# Shaping a nanobody against a polymorphic toxin domain

The target is a polymorphic toxin type 43 domain-containing protein from Burkholderiaceae, possibly just one domain of it.

Target sequence: MKNYYPSGGGVEFVYDPTTSTFAVGAPKAGLFDGSPHQKLVQSIGAKDGNVVGGTFSRAPDGSIITTENSGHYGQNWTPQIEKQFQEWLSKRVGVTVNHQRWGSR

Starting nanobody (VHH) sequence: QVQLVESGGGLVQAGGSLRLSCVVSGSISSNYAMGWYRQAPGKQRELVAAIESDGSTNYVDSVKGRFTISKDNAKKTVYLQMNSLKPEDTADYFCNLEIYDDFLRIVWGQGTQVTVSS

This is the structural model for those sequences.
């Protein structure tokens, strides 16, 4: 995962904090149904109520930038999940994760 | 969708052996890495052993010479042979899969308990 650099301004991701399962990117057309975030949830077999979602990009210095920008899953974020996710992802990849909160939470 | 099913855990005496299996169910590409992690009560989950798509292996120092990771690509199965078990090896053991398709997925099994009695 350290060498994963999605093109453009970022790609969708989902994270299930109960299992530490994760998906990022864009599945090929026809593999799954629904919104981009819903397709990722299907790909890992997660339950909608357990999942957080947002966007993922890489900064020029190699750090990770994440957001909570997801219509279905953005509202599931909590401070506890944010801390868990940021620590988990930074340890997994070995780089800083800069998480940008959605709205006034 | 992709699921991992671990088996082979149980209760064993110190100095004994167990073989863990992790079977991938679902449709995935051949471009993946697999590993075993463990979590003892009150501890963080730690890497035990990993095997890459090219067969390269990596082990935590505390298990080198005792544990062997292997895989069967045709069966989409990874194995952990655990020999000379110690009470300190007591933990939940989790299979982990990292899939490098047109998008990236990181998935976990539900775990299998290994208990080593003194």
């Amino acid at each position: 995962m350290k060498n994963y650099y999605p093109s453009g301004g970022g790609v969708e991701f989902v994270y299930d904090p109960t299992t530490s399962t994760f998906a990022v990117g864009a599945p090929k057309a026809g593999l799954f149904d629904g919104s981009p975030h819903q397709k990722l949830v299907q790909s890992i077999g997660a339950k909608d109520g357990n999942v957080v979602g947002g966007t993922f990009s890489r900064a020029p210095d190699g750090s990770i930038i994440t957001t909570e920008n997801s219509g279905h899953y953005g509202q599931n974020w909590t401070p506890q999940i944010e801390k868990q996710f940021q620590e988990w992802l930074s340890k997994r990849v070995g780089v800083t994760v800069n998480h940008q909160r959605w709205g006034s939470r | 969708q992709v699921q991992l099913v671990e088996s082979g855990g149980g209760l064993v005496q110190a100095g004994g052996s167990l073989r863990l299996s992790c079977v991938v169910s679902g449709s995935i590409s051949s471009n993946y890495a697999m590993g075993w992690y463990r979590q003892a009560p009150g501890k963080q989950r730690e890497l035990v052993a990993a095997i890459e798509s090219d067969g390269s292996t990596n082990y935590v120092d505390s298990v080198k010479g005792r544990f062997t990771i292997s895989k069967d690509n045709a069966k989409k199965t990874v194995y952990l042979q655990m020999n000379s078990l110690k009470p300190e090896d007591t933990a939940d053991y989790f299979c982990n899969l990292e899939i490098y398709d047109d998008f990236l997925r990181i998935v976990w099994g539900q775990g299998t308990q290994v208990t080593v009695s003194s």

The site combines the target's strand residues S20 to V24, helical residues including L40, S43, I44, W88 and R92, the N-terminus, and the loop around P27 and K28. The nanobody binds mainly through CDR3, which pairs backbone to backbone with that strand. Numbering is sequential along each chain, not by an antibody scheme.

All structures and binding outcomes here are computed, not measured. Each variant is built from the reference, the best design up to that point.

## 1. I106E

What does I106E do to predicted affinity for the target?

It lowers it. The binder's I106, in CDR3, shares a backbone hydrogen bond with the target's F22 and rests against F22, W88 and R92. The variant has no reliable modelled pose. Glutamate might seem a good match for R92, but burying its charge beside aromatic rings probably costs too much.

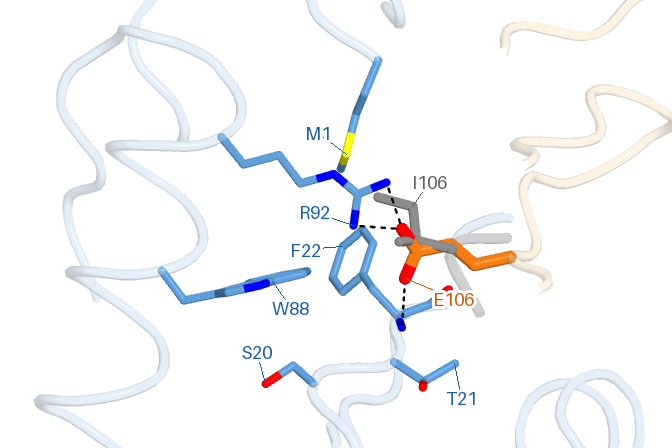
I106E near the target's F22, W88 and R92, with the old side chain gray, the new one orange and target residues blue. These views use one predicted model apiece and draw its polar contacts as dashes; the text follows the consensus of the predictions, so the two can differ.

## 2. L104E

Assume L104E is introduced. Is binding predicted to drop?

Yes, it is. The binder's L104, also in CDR3, nestles among the target's M1, Y4 and V24 and pairs with the V24 backbone. With glutamate, the complex cannot be placed with confidence. These largely nonpolar neighbors seem a poor substitute for the water a carboxylate would give up.

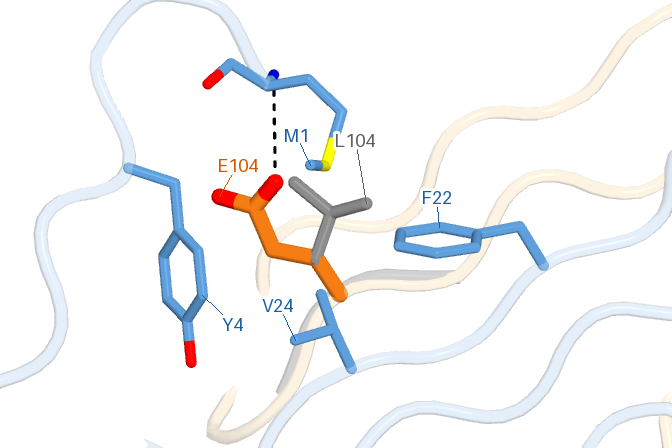
L104E with the target's M1, Y4, F22 and V24.

## 3. E98K

Is the E98K variant predicted to be a weaker or stronger partner?

Much weaker, it appears. E98 in the binder's CDR3 forms a salt bridge with the target's R92 and a hydrogen bond to the M1 backbone. No dependable pose emerges for lysine, which likely turns the attraction to R92 into repulsion.

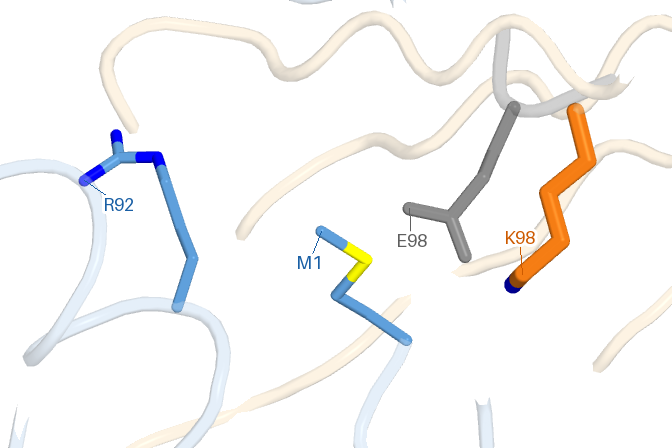
E98K beside the target's M1 and R92.

## 4. R105Y

Compare R105Y with the reference: which is expected to bind more tightly?

The reference. R105 in CDR3 lies across the target's A23, S43 and I44, where strand meets helix. The variant's binding mode is uncertain. A rigid ring may fit this spot less well than arginine's flexible chain and charged tip.

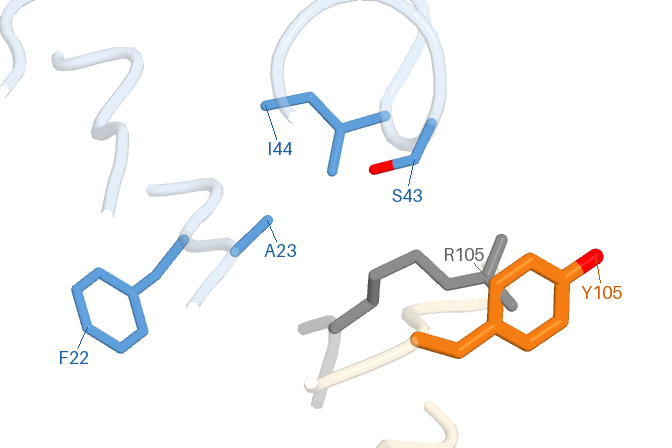
R105Y with the target's F22, A23, S43 and I44.

## 5. F103Y

What happens to computed affinity with F103Y?

It falls. The ring of F103 in CDR3 sits between the target's loop residues G25 and P27 and helical residues L40 and S43. Tyrosine adds only a hydroxyl, yet leaves the pose in doubt. The pocket may lack either room or a hydrogen-bond partner for that group.

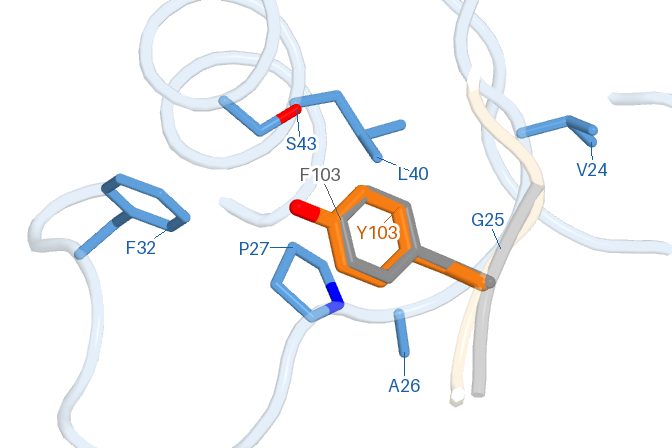
F103Y among target residues including G25, P27, L40 and S43.

## 6. Y100H

Suppose Y100H is introduced. Is binding predicted to drop?

No, it is predicted to rise, and this variant becomes the reference. Position 100 of CDR3 is at the rim of the interface, where tyrosine and the smaller histidine both just graze the target's M1. The contacts do not explain the gain.

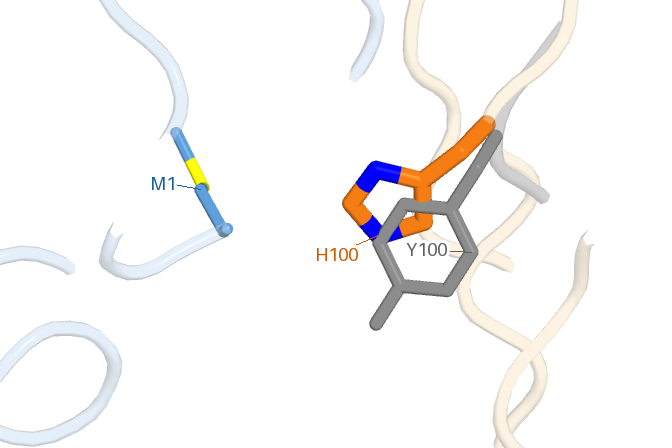
Y100H next to the target's M1.

## 7. R105M

Does R105M make a weaker or stronger partner in the predictions?

A far weaker one. Methionine replaces the arginine that lies along the target's A23, S43 and I44, and no convincing pose results. It keeps a long, flexible chain but loses the charged tip, so nonpolar contact alone seems insufficient here.

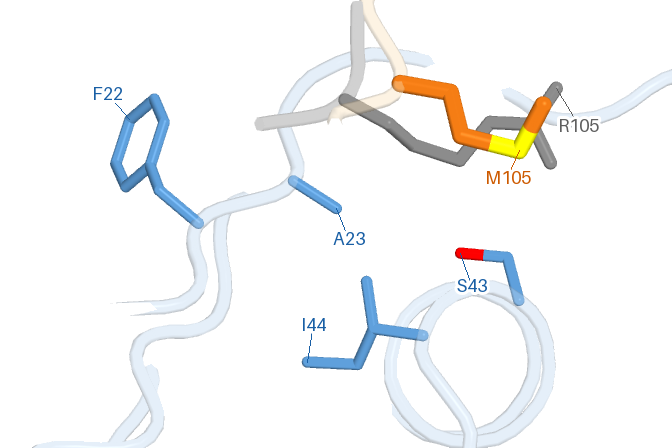
R105M near the target's F22, A23, S43 and I44.

## 8. L104F

Between L104F and the reference, which is modelled as the tighter binder?

The reference is. Its L104 now touches the target's F22 as well as M1, Y4 and V24. Phenylalanine is also hydrophobic, but its complex is poorly defined. The larger ring may crowd the pocket and strain the backbone pairing with V24.

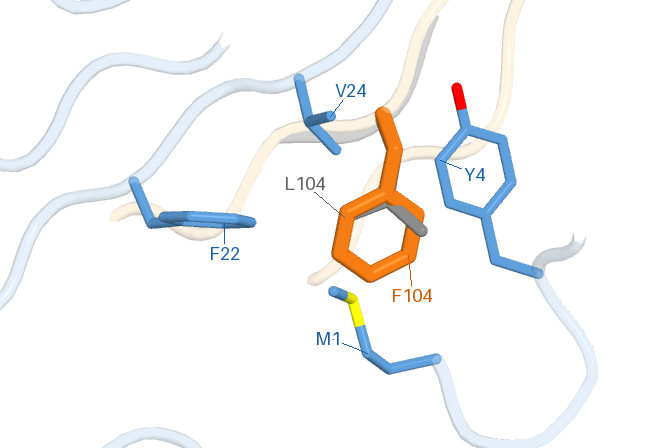
L104F among the target's M1, Y4, F22 and V24.

## 9. D102T

What does D102T do to predicted affinity?

It leaves it about the same, so the reference stays. D102 in CDR3 leans on the target's K28 and hydrogen-bonds to its backbone. Threonine loses the packing but keeps the hydrogen bond, suggesting that a negative charge is dispensable here despite the nearby lysine.

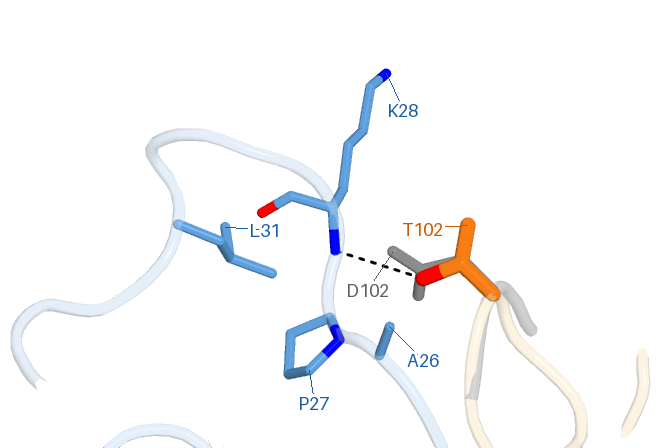
D102T beside the target's A26, P27, K28 and L31.

## 10. L104R

Assume L104R is introduced. Is binding expected to drop?

Yes, sharply. Arginine takes leucine's place among the target's M1, Y4, F22 and V24, and the variant yields no trustworthy pose. It is both long and charged, probably compounding the problems of bulk and polarity in this pocket.

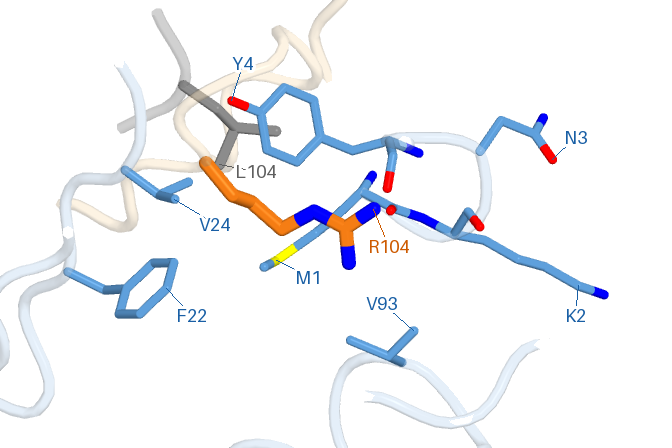
L104R, laid onto the earlier design's pose, with target residues including M1, Y4, F22 and V24.

## 11. I106Y

Is the I106Y variant a weaker or stronger predicted partner?

Far weaker, it appears. The binder's isoleucine is flanked by the target's F22, W88 and R92, and with tyrosine the pose becomes unreliable. Aromatic neighbors can welcome another ring, but this one may be too large to let the strands pair.

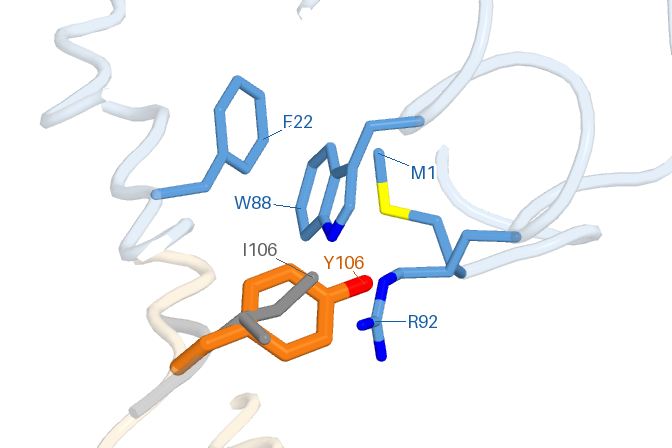
I106Y with the target's M1, F22, W88 and R92.

## 12. L104I

Compare L104I with the reference: which is predicted to bind more tightly?

The L104I variant, which becomes the new reference. Isoleucine keeps the contacts with the target's M1 and Y4 and the backbone bond to V24, while giving up packing against F22 and V24. Elsewhere, the binder's V107 gains contact with the target's I44, while E98 eases off M1 and R105 off A23.

Added contact therefore does not account for the gain. Isoleucine branches at its beta carbon, which favors an extended backbone and may steady the strand pairing.

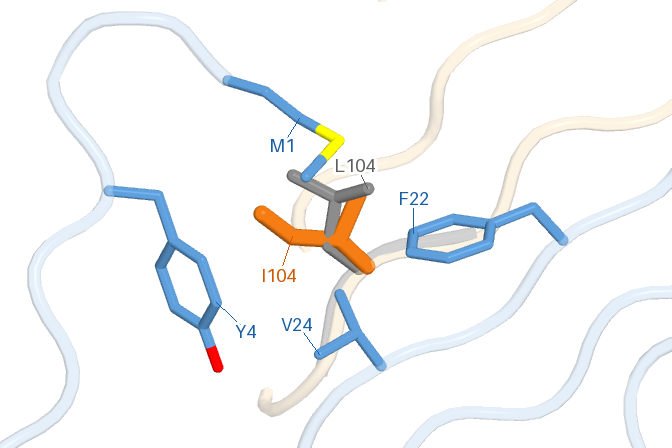
L104I with the target's M1, Y4, F22 and V24.

## 13. I106T

What does I106T do to computed affinity?

It raises it, and the mutation is carried forward. Threonine gives up isoleucine's packing against the target's F22, W88 and R92. It keeps the backbone pairing with F22 and adds a hydrogen bond to that backbone, presumably through its hydroxyl.

The surroundings shift too. The binder's framework Y37 now touches and hydrogen-bonds to the target's W88, and E52 in CDR2 meets K2. The binder's N96 loses its hydrogen bond to R92, R105 leaves I44, and Q1 leaves G45. A small, uncharged, beta-branched side chain may preserve the strand while letting the framework approach.

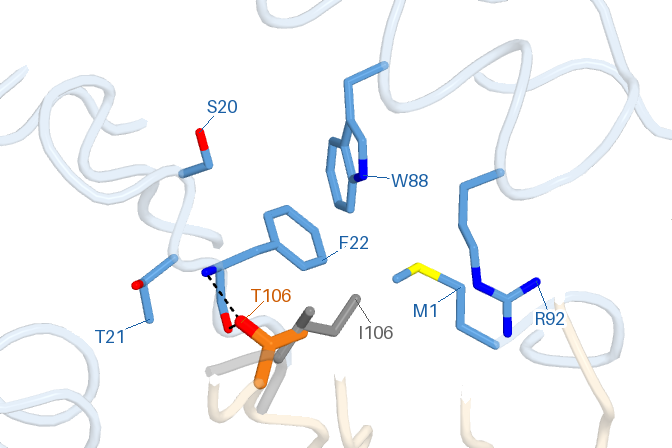
I106T with target residues including F22, W88 and R92.

## 14. T106Y

Suppose T106Y is introduced. Is binding predicted to drop?

Yes, by a wide margin. Tyrosine does contact the target's F22 and W88, but threonine's hydrogen bonds to F22 disappear. In the binder's framework, Y37 stops packing against W88, and W108 loses its hydrogen bond to the T19 backbone and its packing against S20. The ring seems to act as a wedge, in keeping with the I106Y result.

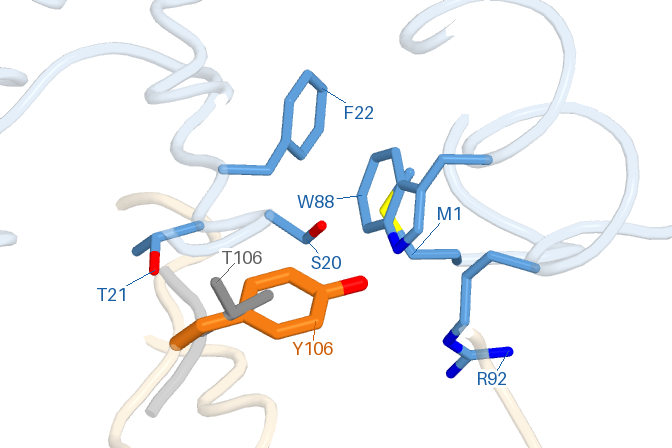
T106Y near target residues including S20, F22 and W88.

## 15. E52Y

Is E52Y expected to be a weaker or stronger partner?

Much weaker. In the reference, E52 of CDR2 forms a salt bridge with the target's R92, hydrogen-bonds to the M1 backbone and rests against K2. The variant has no well-defined pose. Losing the charge and adding bulk could both contribute in this positive patch.

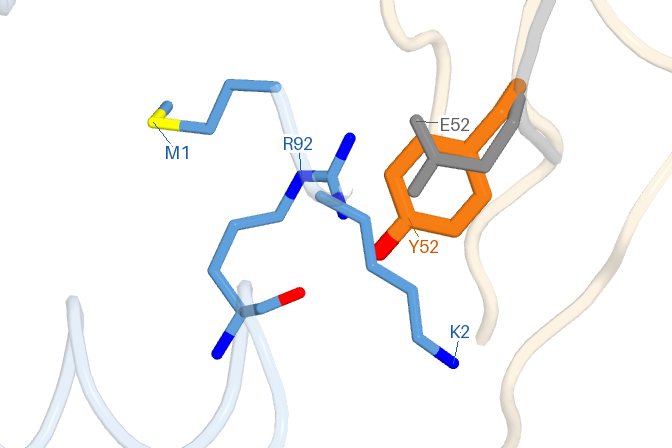
E52Y, laid onto the earlier design's pose, with the target's M1, K2 and R92.

## 16. R105S

Compare R105S with the reference: which binds more tightly in the predictions?

The reference does. Its R105 rests on the target's S43, which serine only brushes. The binder's E52 gains a hydrogen bond to the K2 backbone, but T106 loses its backbone pairing with F22, Y37 its packing against W88, and W108 its bond to T19. Arginine may help position the whole strand, though its few direct contacts do not show why every tested replacement fares worse.

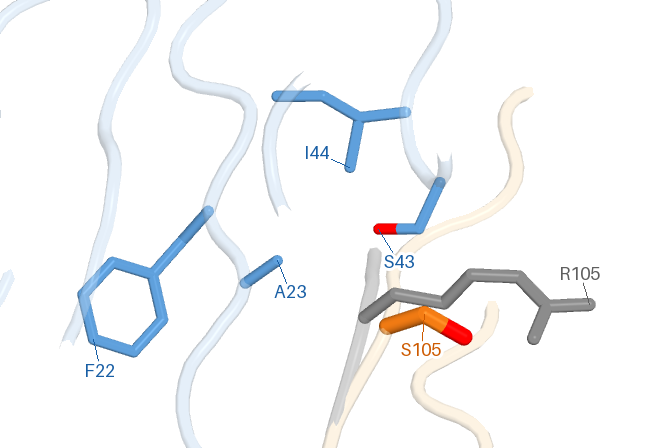
R105S with the target's F22, A23, S43 and I44.

## What does this target want from a binder?

The best design is Y100H/L104I/I106T. It is predicted to bind far better than the starting nanobody, with a confidently modelled interface in which H100 now also contacts M1 and hydrogen-bonds to its backbone.

Final sequence: QVQLVESGGGLVQAGGSLRLSCVVSGSISSNYAMGWYRQAPGKQRELVAAIESDGSTNYVDSVKGRFTISKDNAKKTVYLQMNSLKPEDTADYFCNLEIHDDFIRTVWGQGTQVTVSS

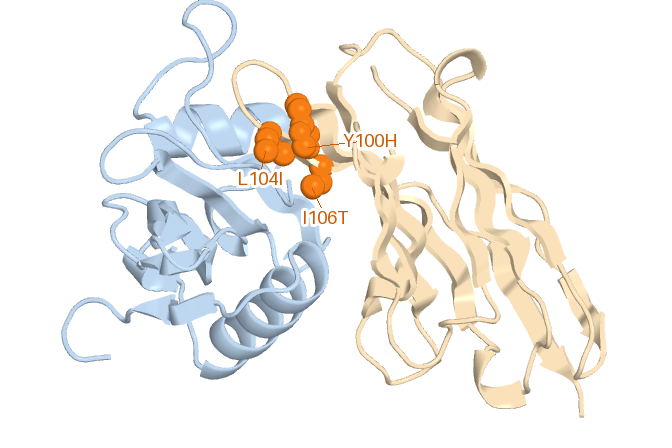
The final complex, with the target pale blue, the binder pale orange and side chains that differ from the start as orange spheres.

The predictions favor a CDR3 strand paired with the target's F22 and V24, carrying compact, beta-branched side chains: nonpolar isoleucine at binder position 104 and hydrogen-bonding threonine at 106. On either side, they favor keeping F103 between the target's P27 and L40, R105 against S43, and the acidic E52 and E98 facing R92. The framework's Y37 and W108 add contacts with the target's W88 and T19–S20, though neither is mutated here. At the rim, histidine is preferred to tyrosine at 100, and 102 accepts aspartate or threonine.

The changes to avoid, by these predictions, are charges or aromatic rings at 104 and 106, a hydroxyl on the ring at 103, replacing R105, and removing either negative charge facing R92.